The starting design is an antibody Fv set against a DUF1801 domain-containing protein from Dethiobacter alkaliphilus. The structures are computed, and every effect on binding is a prediction drawn from a modelled interface, not a measurement.

Target: MSKFETIDEYTQALDGWKLEAARKLDQLVLEVAPEAQRVMKWKQPTYEDHGLLCYFVAFKNHINFGFFRGTEIEDPNGLLEGSGDKMRHVKIKSTDDINDALKQLIAFALELNRNNNS

Starting design: VH: QVQLQQSGAELAKPGASVNLSCKASGYTETGGIIHWVKQRPGQGLEWIGYIFANANVASYNQQFKDKATLTADKSSSTAYMQLSRLTYEDSSVYYCARGNVRSPSYGLAMAVWGTGTTVTVSS VL: DVLMTQIPLSLPVSLGDQASISCRSSQNLIKSNGKIELEWYLQKPGQSPKLLIYKVSNRFSGVPDRFSGSGSGTDFTLKISRVEAEDLGVYYCFQSSYAPFTFGSGTKLEIK

Predicted structure:
């Protein structure tokens, strides 16, 4: 059983800059993907639009904002980190990291999901 | 296949604004990435930016951020570029070009180009 | 910004000659995923540019096999093994590895 049942509950349990950042991330995802389903999966805020889109998870000193299909999206600003077969993430260290460059990554991920033919 | 139809030539005075359009035609194509490219008479190519047609999210070359505004209307499969506060330096041919999201192996390559719109800024 | 330097700026040839065009980037274009987004475009007189080569060495659909691209890192080359009249025009390299995306200055392939 997850400690939190909704993204709002997860977000409200954060404090300081991470609370503000989580709200800003949620807003940014919905600006790009207004029809995205907001769910808790794997104990973390998860967004779905024509499949798994993105997620975030808070740590002590940062938030990872992740992409389930991160190896398939273009990254012209060099934000993506990670070494797995499919997933990549952006390390959010402050609210300044929630910007137009991150918005572009979300848009790439959405285009990939909505144009998935395989 | 997919064609990009661009709006007709524009004649404008310094200080004015113009709106250029780029309509995708082709039954299987919704969304994608539309680039905009500038070419001054007798000169090379300059990348202005691109826009995601479905998400209406734009990315700009910083040199054009205060000159160009990119928008998209997915219901009409049309991308738009507004050029504001025109000067003589804005007299150019402006191309739209499509990045191919159906074949991600091409990356951001501009596989399909419009025929260009000539903008002439003259007093 | 990544500066793309093309040489030569003008390349006079006879039909049937081999041609070689160089493009150098001010930064290494290899991305963290190991890929390079480097393209070549041809603009014939009075026409829009057309894609020839993507990701350094892959010919776009319909491009004749006399065109070949090569290179890595900062140095890239487009070769035409036997120049035909339809190949005349201006060639541009373009990088889309790092924003803002940038074109080279162009190389005009023309008859001697």
């Amino acid at each position: 059983m997850s400690k939190f049942e909704t993204i709002d509950e997860y977000t409200q349990a954060l404090d300081g800059w991470k609370l503000e950042a989580a709200r800003k991330l949620d807003q940014l995802v919905l600006e790009v993907a207004p029809e995205a389903q907001r769910v808790m999966k794997w104990k973390q805020p998860t967004y779905e639009d024509h499949g798994l889109l993105c997620y975030f998870v808070a740590f002590k000193n940062h938030i990872n904002f992740g992409f389930f299909r991160g190896t398939e999206i273009e990254d012209p600003n060099g934000l993506l980190e990670g070494s797995g077969d499919k997933m990549r993430h952006v390390k959010i260290k402050s609210t300044d990291d929630i910007n137009d460059a991150l918005k572009q990554l979300i848009a790439f991920a959405l285009e990939l999901n909505r144009n998935n033919n395989s | 296949q997919v064609q990009l139809q661009q709006s007709g030539a524009e004649l404008a005075k310094p200080g004015a604004s113009v709106n250029l359009s780029c309509k995708a035609s082709g039954y299987t194509e919704t969304g994608g990435i539309i680039h905009w490219v500038k070419q001054r008479p007798g000169q090379g190519l300059e990348w202005i930016g691109y826009i995601f047609a479905n998400a209406n999210v734009a990315s700009y070359n910083q040199q054009f951020k205060d000159k160009a505004t990119l928008t998209a209307d997915k219901s009409s499969s049309t991308a738009y570029m507004q050029l504001s506060r025109l000067t003589y330096e804005d007299s150019s041919v402006y191309y739209c070009a499509r990045g191919n999201v159906r074949s991600p192996s091409y990356g951001l390559a501009m596989a399909v180009w419009g025929t260009g719109t000539t903008v002439t800024v003259s007093s | 910004d990544v500066l793309m330097t093309q040489i030569p700026l003008s390349l006079p040839v006879s039909l049937g000659d081999q041609a070689s065009i160089s493009c150098r980037s001010s930064q290494n274009l290899i991305k963290s995923n190991g890929k390079i987004e480097l393209e070549w475009y041809l603009q014939k007189p009075g026409q829009s540019p057309k894609l020839l080569i993507y990701k350094v060495s892959n010919r776009f659909s319909g491009v004749p096999d006399r065109f070949s691209g090569s290179g890595s890192g900062t140095d890239f080359t487009l070769k035409i093994s036997r120049v035909e009249a339809e190949d005349l025009g201006v060639y541009y390299c373009f990088q889309s590895s790092y924003a803002p995306f940038t074109f080279g200055s162009g190389t005009k392939l023309e008859i001697k």

Residues are numbered sequentially along each chain. VH sits on a target helix: its Ile33, Tyr50, Phe52 and Leu108 gather around the target's Phe108, while its Tyr50 and Ser59 hydrogen-bond to the target's Gln104. VL holds a neighboring loop, with its Ala99 and Phe101 against the target's Pro76 and its Lys31 forming a salt bridge to the target's Glu74.

What does VH Asn56Asp do in CDR-H2? The predicted effect is positive, and this becomes the best design so far. The asparagine has no stable target contact, whereas the aspartate grazes the target's Lys103, so charge attraction may help. Other contacts move too: VH Val57 takes over from VH Ser59 against the target's Gln104, and VH Lys74 leaves the like-charged target Arg114.

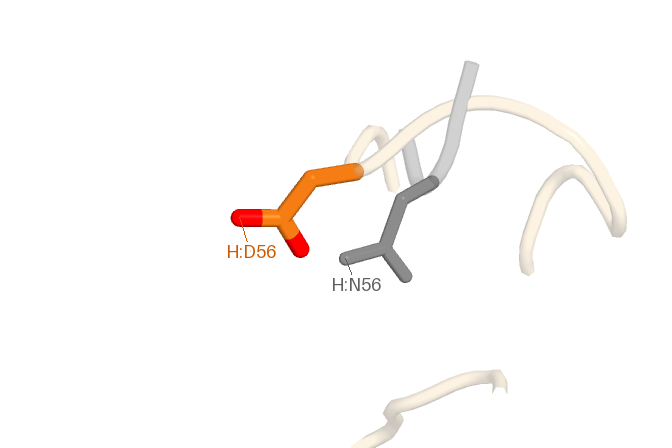
VH Asn56Asp is shown with the old side chain gray and the new one orange; target residues, blue in these close-ups, are too distant to appear here. In every panel, a dashed line is a polar contact in that particular model; a bond that most other predictions lack is treated as absent in the text.

How does VL Lys31His fare in CDR-L1? Predicted binding is essentially unchanged, so the lysine stays. In the best design so far, it only brushes the target's Asp75 and Pro76. Histidine rests against Asp75 and hydrogen-bonds to its backbone, but the closer contact brings no clear advantage.

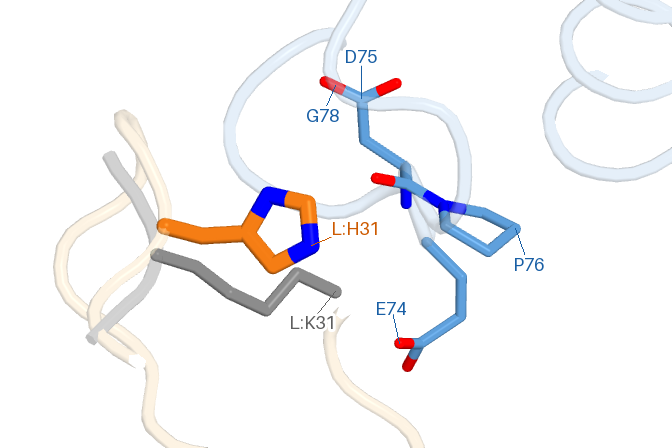
VL Lys31His is shown with the target's Glu74, Asp75, Pro76 and Gly78.

Does VH Tyr106Leu matter in CDR-H3? The predicted effect is neutral, and the mutation is left behind. Neither side chain keeps in touch with the target, which may be why the ring is dispensable.

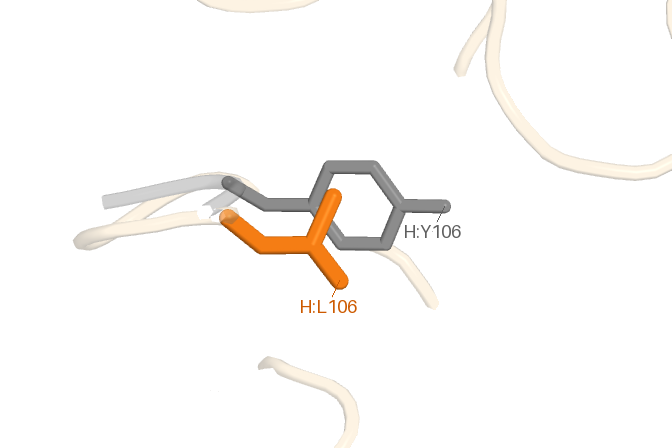
VH Tyr106Leu is shown with no target residue near enough to draw.

What happens with VH Asp56Gly? This candidate shows a predicted loss, so the aspartate remains. Glycine gives up the light contact with the target's Lys103, and VH Tyr50 stops packing against the target's Phe108. New backbone hydrogen bonds from VH Ala53 and Asn54 to the target's Glu111 do not make up the difference. Losing the charge and loosening the loop could both contribute.

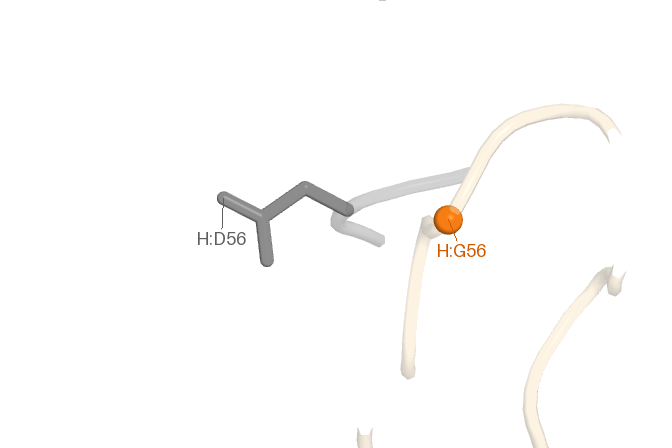
VH Asp56Gly is shown without any target residue in range.

What follows from VH Phe52Val in CDR-H2? The predicted effect is negative, and phenylalanine is kept. Valine meets the same target residues, Ala107, Phe108 and Glu111, but the binder shifts its pose. A small branched side chain probably covers this stretch of helix less fully than a broad ring.

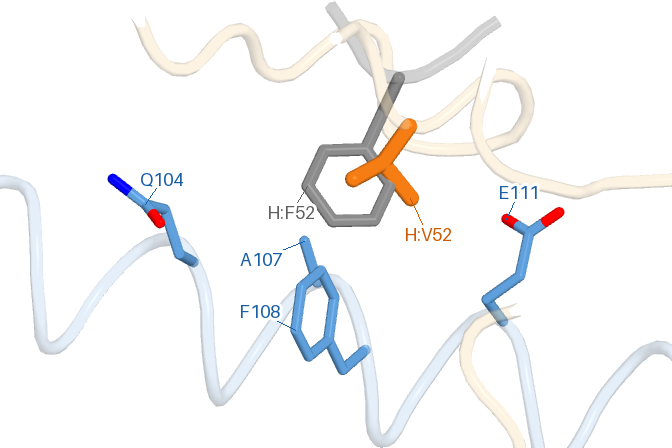
VH Phe52Val is shown beside the target's Gln104, Ala107, Phe108 and Glu111.

How about VH Leu108Ile in CDR-H3? There is neither a predicted gain nor a loss, so leucine stays. Both isomers lie against the target's Glu74 and Phe108, suggesting that the site accepts either shape of medium-sized hydrophobic side chain.

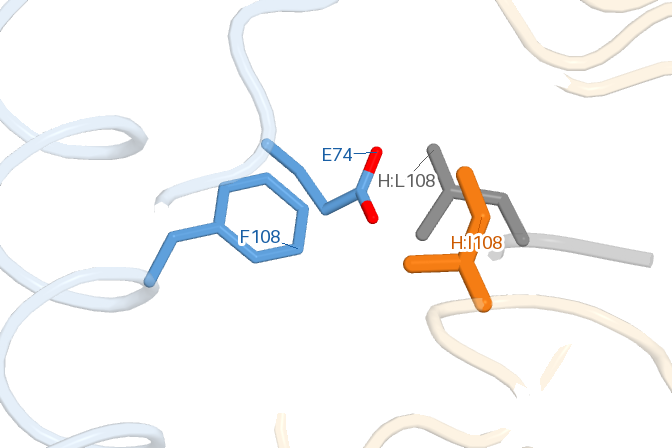
VH Leu108Ile is shown with the target's Glu74 and Phe108.

What comes of VH Gly31Glu in CDR-H1? The prediction holds level, and the mutation is not adopted. Glycine skims the target's Glu111, while glutamate finds no lasting partner. The hydrogen bond to Glu111 passes from the backbone of VH Gly32 to VH Asn54, one of several contact changes that may cancel out.

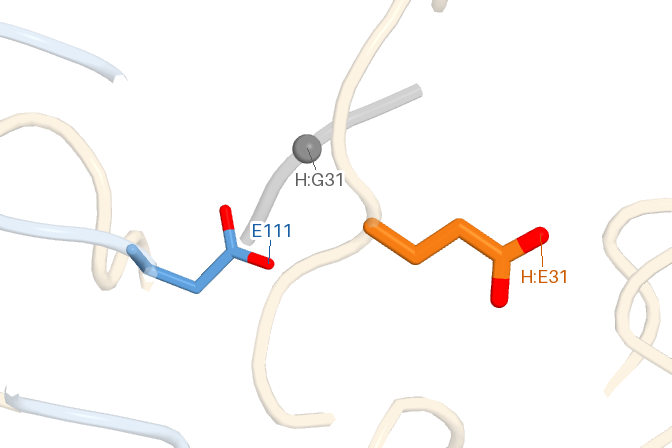
VH Gly31Glu is shown near the target's Glu111.

Does VH Phe52Tyr change the picture? Its predicted effect is negligible, so phenylalanine again remains. The pose shifts, and tyrosine loses contact with the target's Glu111, yet it still covers the target's Ala107 and Phe108 and adds a hydrogen bond to the Ala107 backbone. Taken with the valine result, this suggests that the ring is what counts.

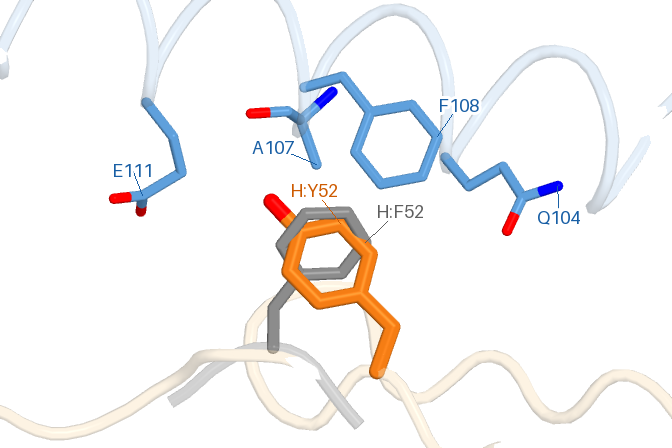
VH Phe52Tyr is shown with the target's Gln104, Ala107, Phe108 and Glu111.

What does VL Tyr98Trp bring to CDR-L3? A predicted gain makes this the best design so far, with VH Asp56 carried along. Tyrosine only just reaches the target's Pro76, whereas tryptophan settles against the target's Gly78. Glycine has no side chain to shield its backbone, so it plausibly offers a good resting place for the larger ring.

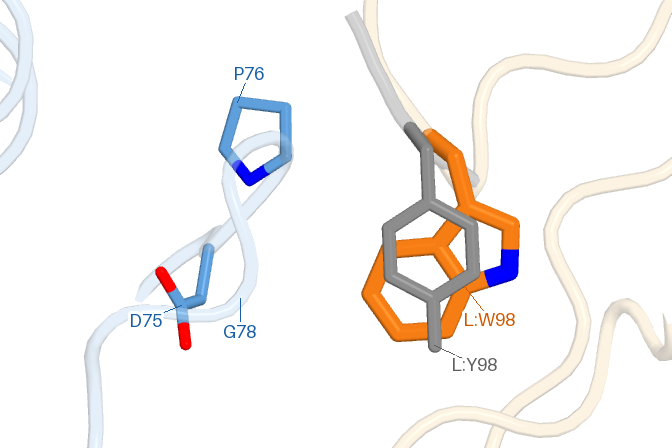
VL Tyr98Trp is shown alongside the target's Asp75, Pro76 and Gly78.

And VH Ala111Asp, in CDR-H3? The predicted effect is positive, and the mutation joins the best design so far. Neither residue has a steady target contact, so direct interactions do not explain the result. Elsewhere, VH Ile33 replaces VH Tyr50 against the target's Phe108, and VH Asn54 and Ala55 hydrogen-bond to the target's Glu111 and Lys103, respectively. An indirect effect on the loops is possible, though similar rearrangements appear in candidates with no predicted gain.

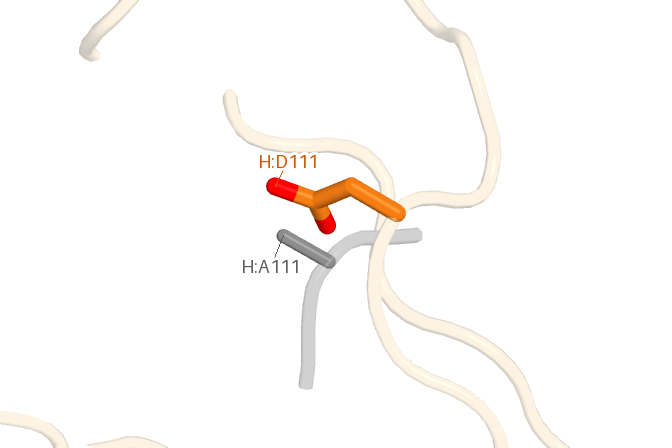
VH Ala111Asp is shown with no target residue close enough to include.

Where does VH Arg102Gln in CDR-H3 lead? Predicted binding stays about the same, and arginine is retained. Arginine lies against the target's Glu111 and Asn115, forming a salt bridge to the former and a backbone hydrogen bond to the latter. Glutamine keeps only the hydrogen bond, while VH Val101 adds another to Asn115. That may compensate, or the salt bridge may contribute little.

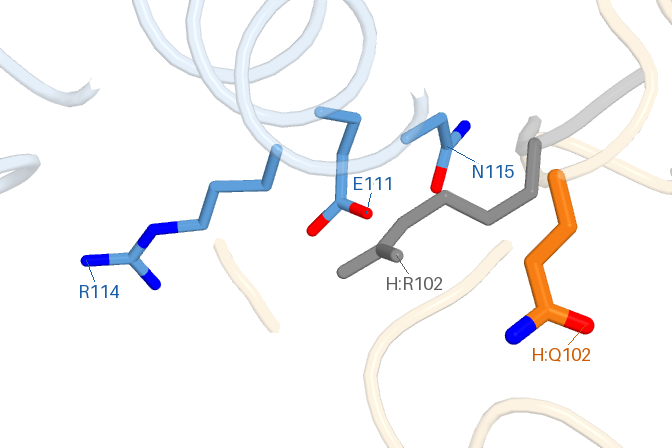
VH Arg102Gln is shown with the target's Glu111, Arg114 and Asn115.

What is the effect of VL Glu37Met in CDR-L1? No real change is predicted, so glutamate stays. It sits near the target's Glu74, a like charge, which methionine merely grazes. Either the repulsion is mild, or its relief is offset as VH Ile33 loses contact with the target's Phe108.

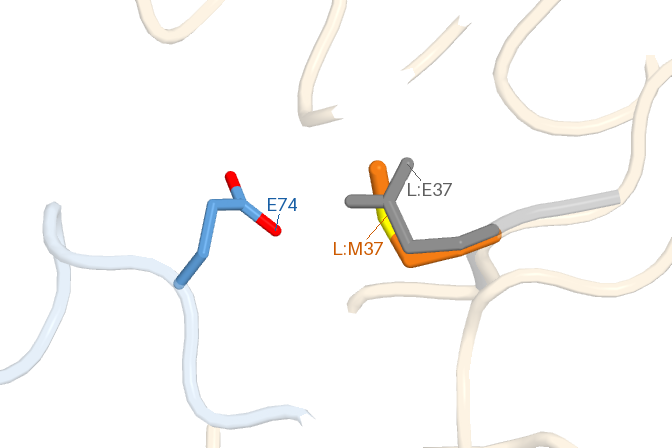
VL Glu37Met is shown next to the target's Glu74.

How does VL Lys31Arg compare? The predicted effect is neutral, leaving lysine in place. In the best design so far, lysine rests on the target's Asp75 and hydrogen-bonds to its backbone. Arginine trades this for a salt bridge to the target's Glu74, apparently an even exchange along this acidic loop.

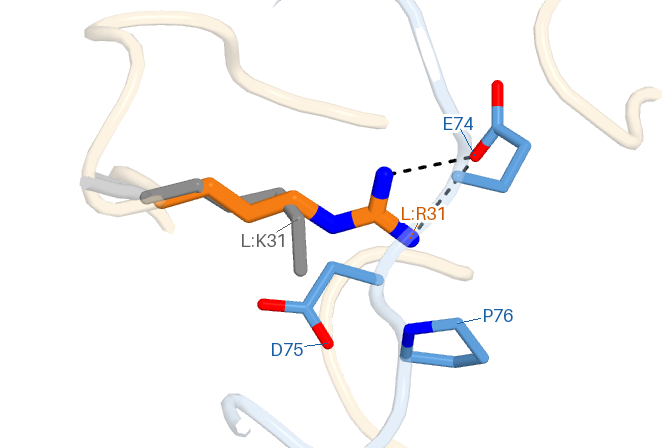
VL Lys31Arg is shown with the target's Glu74, Asp75 and Pro76.

What does VH Leu108Arg do? It brings a large predicted loss and is rejected. Leucine nestles against the target's Glu74 and Phe108, but with arginine no reliable binding pose emerges, so its contacts cannot be read. Despite the nearby acid, a long, charged side chain probably fits poorly in a space that suits leucine and isoleucine.

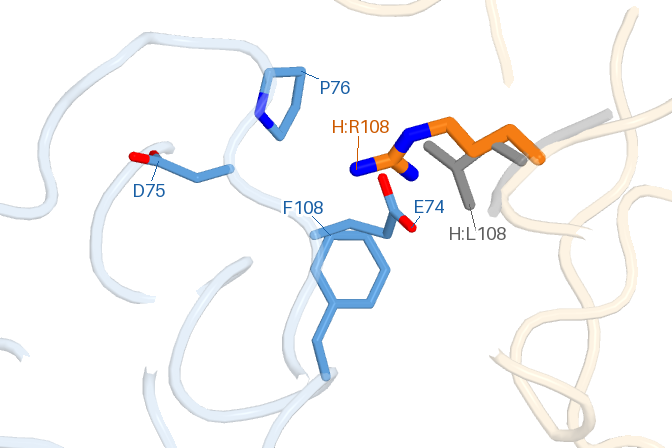
VH Leu108Arg is shown with the target's Glu74, Asp75, Pro76 and Phe108.

The best design overall carries VH Asn56Asp + VH Ala111Asp + VL Tyr98Trp. It shows a large predicted gain over the start, and its interface is modelled with confidence.

Final design: VH: QVQLQQSGAELAKPGASVNLSCKASGYTETGGIIHWVKQRPGQGLEWIGYIFANADVASYNQQFKDKATLTADKSSSTAYMQLSRLTYEDSSVYYCARGNVRSPSYGLAMDVWGTGTTVTVSS VL: DVLMTQIPLSLPVSLGDQASISCRSSQNLIKSNGKIELEWYLQKPGQSPKLLIYKVSNRFSGVPDRFSGSGSGTDFTLKISRVEAEDLGVYYCFQSSWAPFTFGSGTKLEIK

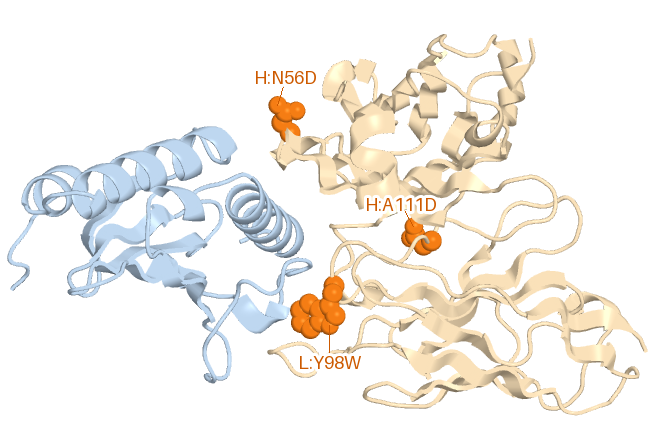
The final complex is shown with the target pale blue, the binder pale orange and the side chains that differ from the start as orange spheres.

The predictions favor a binder that covers the target's helix around Phe108 while holding the loop from Glu74 to Gly78. On the helix, they favor an aromatic ring at VH 52 and leucine or isoleucine at VH 108, with VH Tyr50 and Asn54 supplying hydrogen bonds to the target's Gln104 and Glu111. On the loop, they favor tryptophan at VL 98 over the target's Gly78, beside VL Ala99 and Phe101 on the target's Pro76. Aspartate is preferred at VH 56, near the target's Lys103, and at VH 111, for less clear reasons. VH 31, 102 and 106 and VL 31 and 37 tolerate the replacements tried. The choices to avoid are valine at VH 52, glycine at VH 56 and, above all, arginine at VH 108.